A binder at this site has to satisfy two kinds of chemistry at once. The surface, on an Immunity protein 40 domain-containing protein from Bacteroidales, mixes greasy and aromatic side chains with charged ones, so covering the first risks burying the second without partners. The binder is a nanobody, and both chains are numbered sequentially as shown. Every structure and binding outcome here is computed from modelled interfaces, and none is measured.

Target: MEIEKAIKETGINRYYSLKDLYGYENDTFVFPKEEAIKIINFLREDFFPVTGLSLWILNGNDCKVGCAWWHCDEIENENPYSHLKRSCDTAIKYIEDITDDSQKDNFLWEIDFSRMKA

Starting nanobody: QVQLQESGGGLVQAGDSLRLSCAASGRTDSINAMGWFRQAPGKEREFVAASYVVNIYADSVKGRFTISRNNAKNTVYLQMNSLKPEDTAVYYCVAATEQRGGSPKEAGFYDYWGQGTQVTVSS

Predicted complex (target, then binder):
């Protein structure tokens, strides 16, 4: 699963390329709150747990790494479907809890995910 | 190791103001967030406010309480204005040094807790 498929299938049209902004070697996309939640819901339905979030803060034309990062690793003996649900649900709650209406366009989310283990 | 020491609690009347302080000591350079939870008798612990990448407030205190942080002193402050009897609780200072999922509004986000300071608001 590539993030580009998730972008296409969800139909979101507002996102930013870190390659375009910072010249990163590999293209990495970051999403405002609403779009990030749509991506995470697609990942859940396609069986990709969300393993991490990183915050980027857009200020005018300037975009900088925020001092917020988040992990959701597997718990020992956890059912893979339980990790999938927990990781996606808690990622959405994290985004919602720290991104109010005044920040909804300025907080951009980098989403890390992996294939669910069989 | 992080130790948290609250101060500033007390007995006040409805409409009054009160300022809580919490000083962190120990390995404080790893603190990512500091904040406050409260617990009224017979009720579950409830999120109040956090100083994180932004200041975060529970809806019940938004506009009345203000959190601020002095990073040089590793101290967080809670300015509580327009106090109501419903604000009566033990207020716990909290700190997070590592994040393993969850939200700053959830108790499990924080790995260090103070002993608490009593705030009592009478009619």
């Amino acid at each position: 699963m590539e993030i580009e498929k998730a972008i296409k299938e969800t139909g979101i049209n507002r996102y930013y390329s870190l390659k375009d902004l910072y010249g990163y070697e590999n293209d990495t996309f970051v999403f405002p709150k609403e779009e990030a939640i749509k991506i995470i819901n697609f990942l859940r339905e396609d069986f990709f747990p969300v393993t991490g979030l990183s915050l980027w803060i857009l200020n005018g034309n300037d975009c900088k790494v925020g001092c917020a990062w988040w992990h959701c690793d597997e718990i020992e003996n956890e059912n893979p479907y339980s990790h999938l649900k927990r990781s996606c649900d808690t990622a959405i709650k994290y985004i919602e809890d720290i991104t109010d209406d005044s920040q909804k366009d300025n907080f951009l989310w980098e989403i890390d995910f992996s294939r669910m283990k069989a | 190791q992080v130790q948290l020491q609250e101060s500033g609690g007390g007995l006040v009347q409805a409409g009054d103001s009160l300022r809580l302080s919490c000083a962190a000591s120990g390995r404080t350079d790893s603190i990512n967030a500091m904040g406050w939870f409260r617990q009224a008798p017979g009720k579950e612990r409830e999120f109040v406010a956090a100083s994180y990448v932004v200041n975060i407030y529970a809806d019940s205190v938004k506009g009345r309480f203000t959190i601020s942080r002095n990073n040089a002193k590793n101290t967080v402050y809670l300015q509580m204005n327009s106090l109501k009897p419903e604000d009566t609780a033990v207020y716990y200072c909290v700190a997070a040094t590592e994040q393993r999922g969850g939200s700053p509004k959830e108790a499990g986000f924080y790995d260090y807790w103070g002993q608490g300071t009593q705030v009592t608001v009478s009619s």

Initially, the nanobody's CDR2 loop covers a hydrophobic patch including the target's Leu55, Ile98 and Phe107. CDR3 meets the target's loop at Trp70 and His71 and its helix bearing Lys93, Tyr94 and Asp97. Each candidate is compared with the working design, the best so far.

The first candidate puts valine in place of Gly102 and tyrosine in place of Lys105, and the predicted result is a loss of binding. In CDR3, Gly102 hydrogen-bonds through its backbone to the target's Trp70, and Lys105 lies against the target's Asp97. The candidate has no reliable placement, so its new contacts are unknown and neither substitution can be singled out.

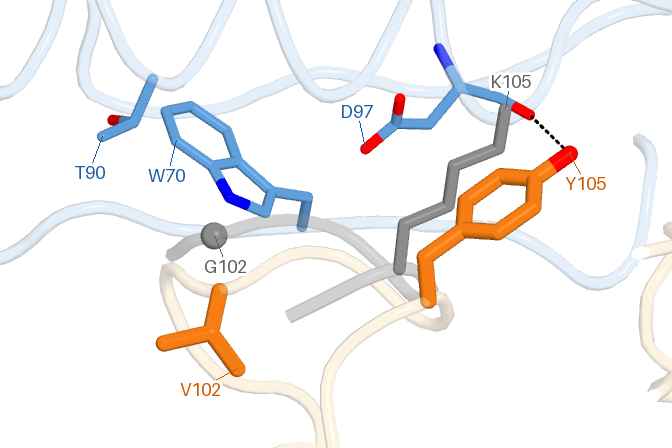
Valine in place of Gly102 and tyrosine in place of Lys105 near the target's Trp70, Thr90 and Asp97, with old side chains gray, new ones orange and target residues blue. Only one of the repeated predictions is pictured each time, with dashes for its possible hydrogen bonds; the text counts only contacts that most of the models share.

Glutamate in place of Ser103 is predicted to be strongly affinity-reducing. This CDR3 serine touches the target's Lys93 and hydrogen-bonds to its Asp97. No dependable pose emerges for glutamate, but a longer, negative side chain beside an aspartate would plausibly be repelled.

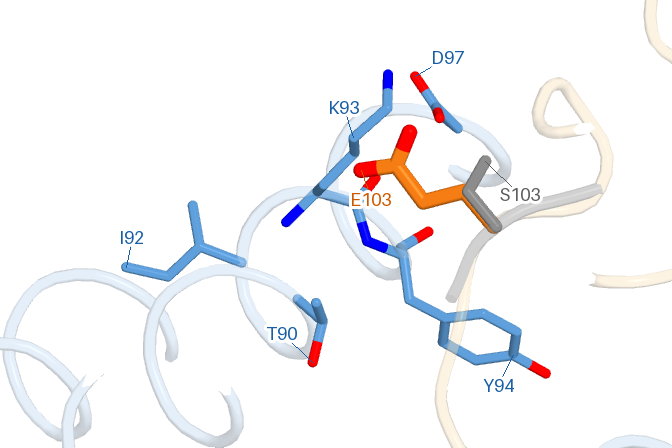
Glutamate in place of Ser103, overlaid on the earlier pose beside the target's Lys93, Tyr94 and Asp97.

With leucine in place of Gln99 and tyrosine in place of Glu106, the model predicts far weaker binding. In CDR3, Gln99 only grazes the target's Trp69, while Glu106 rests on its Lys93. Losing an acid beside that lysine may matter, but the candidate's placement is too uncertain to tell.

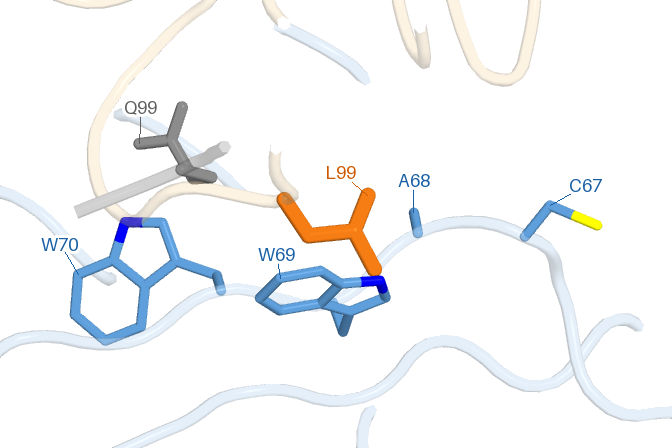
Leucine in place of Gln99, overlaid on the earlier pose near the target's Trp69 and Trp70.

What alanine in place of Gly102 and aspartate in place of Glu106 do is boost predicted binding. Ala102 keeps the backbone bond to the target's Trp70, and Asp106 adds a salt bridge with its Lys93. The binder's Gln99 gains a backbone hydrogen bond to the target's His71, while Ile56 leaves the target's Ile98. The shorter acid may position its charge better, though the credit belongs to the pair. Both enter the working design.

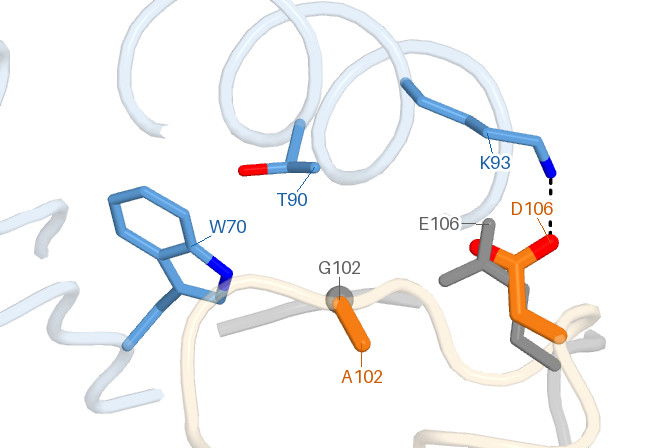
Alanine in place of Gly102 and aspartate in place of Glu106, with the target's Trp70, Thr90 and Lys93.

Leucine in place of Tyr52, together with serine in place of Gln99, pushes predicted binding upward. In CDR2, leucine gives up tyrosine's contact and hydrogen bond with the target's Tyr94 but stays against its Ile98. Ser99 nestles against the target's Trp69, Trp70 and His71, bonding to the backbone of His71, and the binder's Asn32 now reaches Trp69. A smaller residue at 99 may let the loops sit closer, although neither substitution is isolated. Both are carried forward.

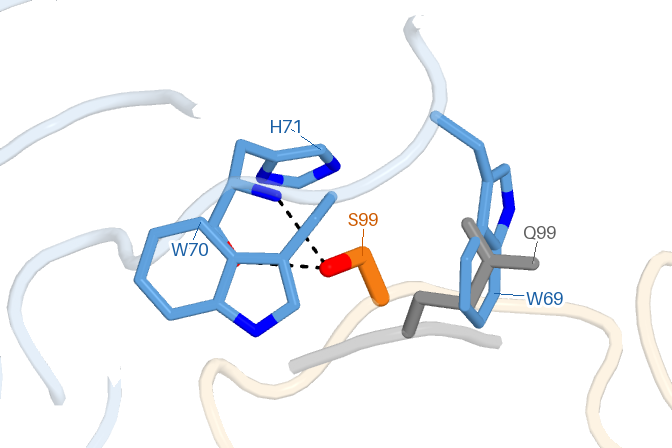
Serine in place of Gln99, with the target's Trp69, Trp70 and His71.

For lysine in place of Val53 and glutamate in place of Ala96, the prediction is a large loss. Valine in CDR2 sits on the target's Leu55, Gly66 and Cys67, whereas lysine meets Cys67 and Trp69. Glu96 in CDR3 hardly reaches Trp69, which alanine lay against, and the binder's Ser99 and Phe109 lose that ring too. Long, charged side chains probably suit this nonpolar surface poorly.

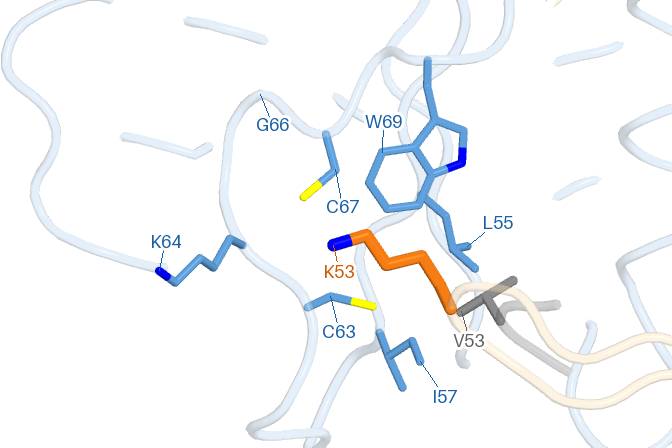
Lysine in place of Val53, with the target's Leu55, Gly66, Cys67 and Trp69.

Leucine in place of Ser103 comes out as affinity-reducing in the prediction. It spreads over the target's Thr90, Lys93 and Tyr94 but cannot reproduce serine's hydrogen bond to Asp97, and the binder's Ala96 and Ser99 slip off the target's Trp69. Taken with the glutamate result, this suggests that the position needs a small hydrogen-bond donor.

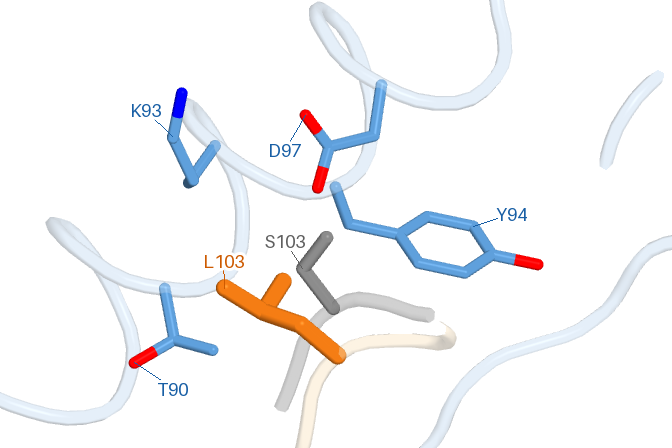
Leucine in place of Ser103, with the target's Thr90, Lys93, Tyr94 and Asp97.

According to the model, serine in place of Asn32 decreases binding. Either residue at this CDR1 position touches the target's Trp69. The binder's Ser99 loses its packing against the target's His71, while Ser103 gains some against Asp97. These small shifts do not clearly explain the decline.

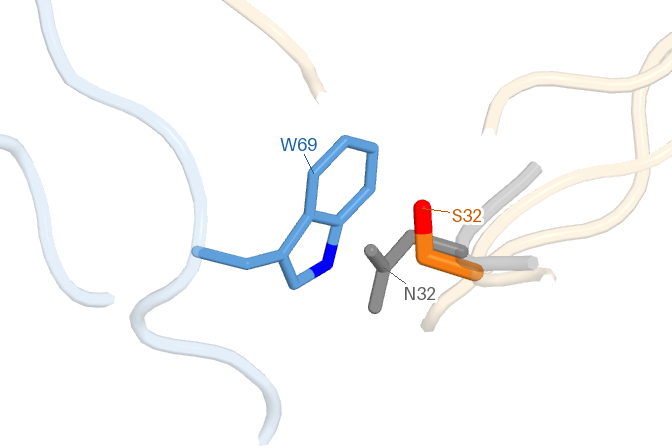
Serine in place of Asn32, beside the target's Trp69.

The effect of glycine in place of Asn32 and threonine in place of Ala102 is to reduce predicted binding. Glycine, lacking a side chain, all but loses the target's Trp69, while Thr102 retains the backbone bond to Trp70. Poorer coverage of Trp69 is a reasonable suspect, but threonine may contribute.

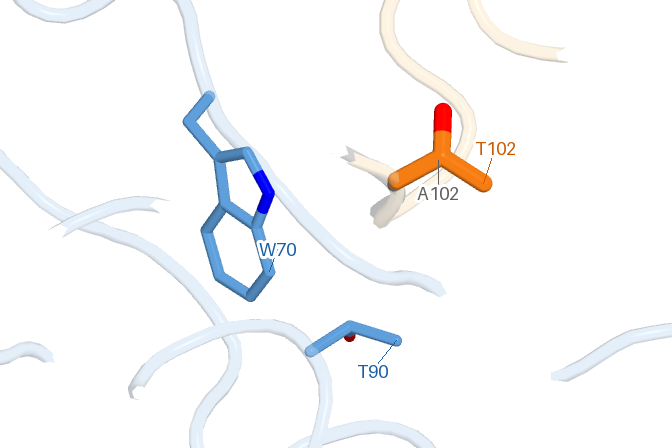
Threonine in place of Ala102, with the target's Trp70 and Thr90.

Tyrosine in place of Ala102 moves predicted binding upward. The backbone bond to the target's Trp70 persists, the ring gains no steady contact, and the binder's Gly101 loses a backbone hydrogen bond to the target's Thr90. The contacts therefore leave this gain unexplained. Tyr102 joins the working design.

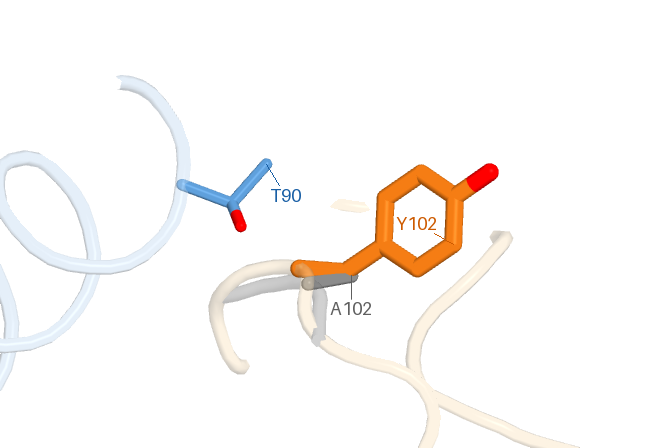
Tyrosine in place of Ala102, near the target's Thr90.

Putting tyrosine in place of Leu52 and alanine in place of Tyr102 gives a large predicted loss. Tyr52 recovers its hydrogen bond to the target's Tyr94 and touches Ala68 and Ile98, while Ala102 keeps the bond to Trp70. However, the binder's Asn32, Ala96 and Ser99 all stop packing against the target's Trp69. The larger residue at 52 may hold them away, though giving up Tyr102 is itself expected to cost something.

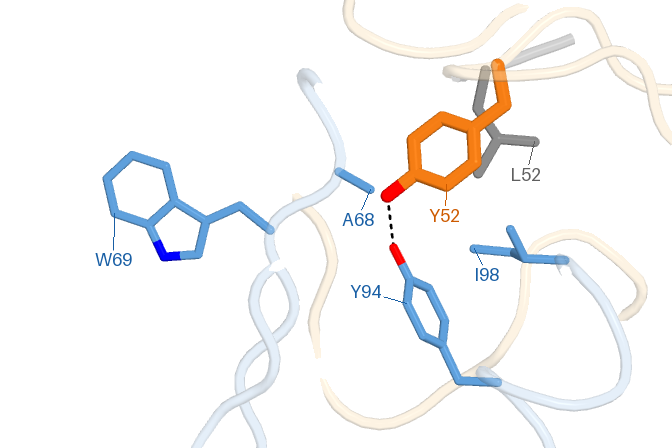
Tyrosine in place of Leu52, with the target's Ala68, Trp69, Tyr94 and Ile98.

Methionine in place of Leu52, paired with methionine in place of Thr97, is modelled as strongly affinity-reducing. Met52 still meets the target's Ile98, but Met97 in CDR3 loses even threonine's glancing contact with Trp69. The binder's Asn32 and Ala96 also leave Trp69, and its Val53 leaves the target's Leu55. New polar links elsewhere, including a salt bridge from the binder's Lys62 to the target's Asp100, apparently cannot compensate.

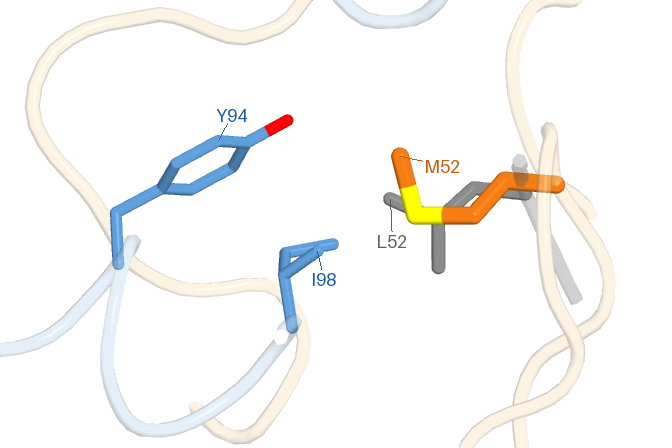
Methionine in place of Leu52, with the target's Tyr94 and Ile98.

In the structural model, tryptophan in place of Asn32 greatly decreases binding. It touches the target's Trp69 as asparagine did, but the binder's Ala96, Ser99 and Phe109 all lose that ring. The bulky indole seems to crowd out its neighbours. Since serine also fares worse, asparagine's intermediate size may fit best.

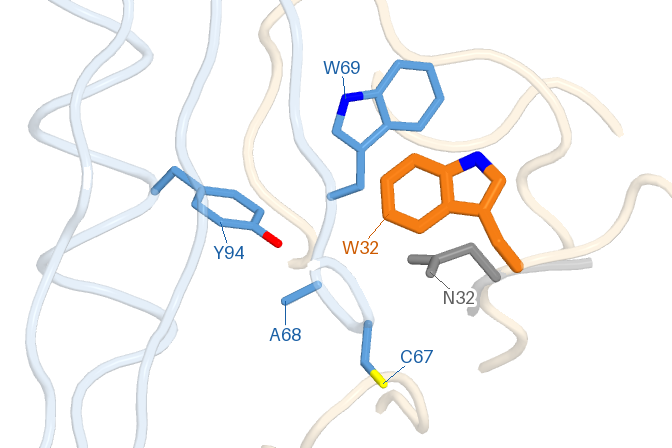
Tryptophan in place of Asn32, with the target's Cys67, Ala68, Trp69 and Tyr94.

What methionine in place of Gly101 does is sharply reduce predicted binding. This CDR3 glycine pairs backbone to backbone with the target's His71, and methionine trades that hydrogen bond for contact with Ile75. Packing also lapses between the binder's Ala96, Asp106 and Phe109 and the target's Trp69, Lys93 and Tyr94, respectively. The loop may need glycine's flexibility or small size to lie so close.

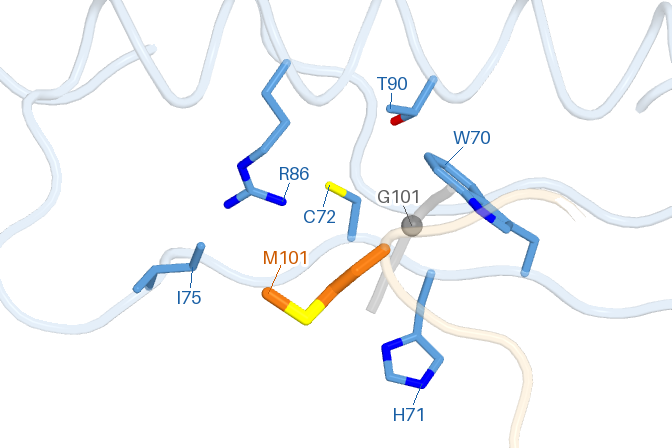
Methionine in place of Gly101, with the target's Trp70, His71 and Ile75.

Valine in place of Phe109 drives predicted binding steeply downward. Phenylalanine in CDR3 spans the target's Trp69 and Tyr94, while valine reaches only Trp69. The binder's Leu52 and Pro104 now touch Trp69, but Ala96 loses it and Tyr102 loses its bond to the target's Trp70. The broad ring probably braces the loop between the two aromatics.

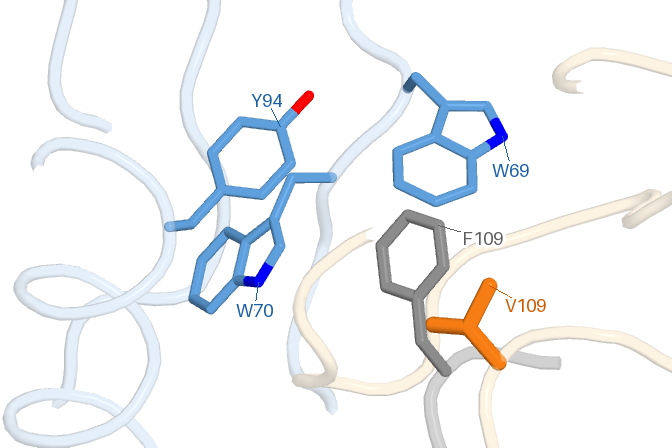
Valine in place of Phe109, with the target's Trp69, Trp70 and Tyr94.

The best design overall carries Leu52, Ser99, Tyr102 and Asp106. It is predicted to bind far better than the starting nanobody, with a confidently modelled interface.

Final nanobody: QVQLQESGGGLVQAGDSLRLSCAASGRTDSINAMGWFRQAPGKEREFVAASLVVNIYADSVKGRFTISRNNAKNTVYLQMNSLKPEDTAVYYCVAATESRGYSPKDAGFYDYWGQGTQVTVSS

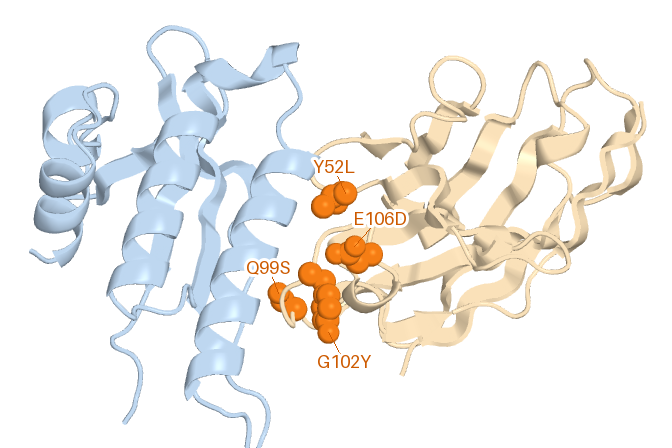
The final complex, with the target pale blue, the binder pale orange and side chains that differ from the start as orange spheres.

The predictions favor a binder that surrounds the target's Trp69 closely, here with Asn32, a small Ala96 and Ser99, and an aromatic Phe109 that also reaches the target's Tyr94. They favor glycine at 101 for backbone pairing with the target's His71, and tyrosine at 102 for reasons that remain unclear. Along the target's helix, they favor a small donor at 103 for Asp97 and, on paired evidence, a short acid at 106 for Lys93. The hydrophobic patch appears to suit compact aliphatic residues such as the binder's Leu52, Val53 and Val54. They disfavor bulk at 32, 101 or 103, a small side chain at 109, and probably charge at 53 or 96. New contacts elsewhere are not predicted to pay when they come at the cost of the close fit around Trp69.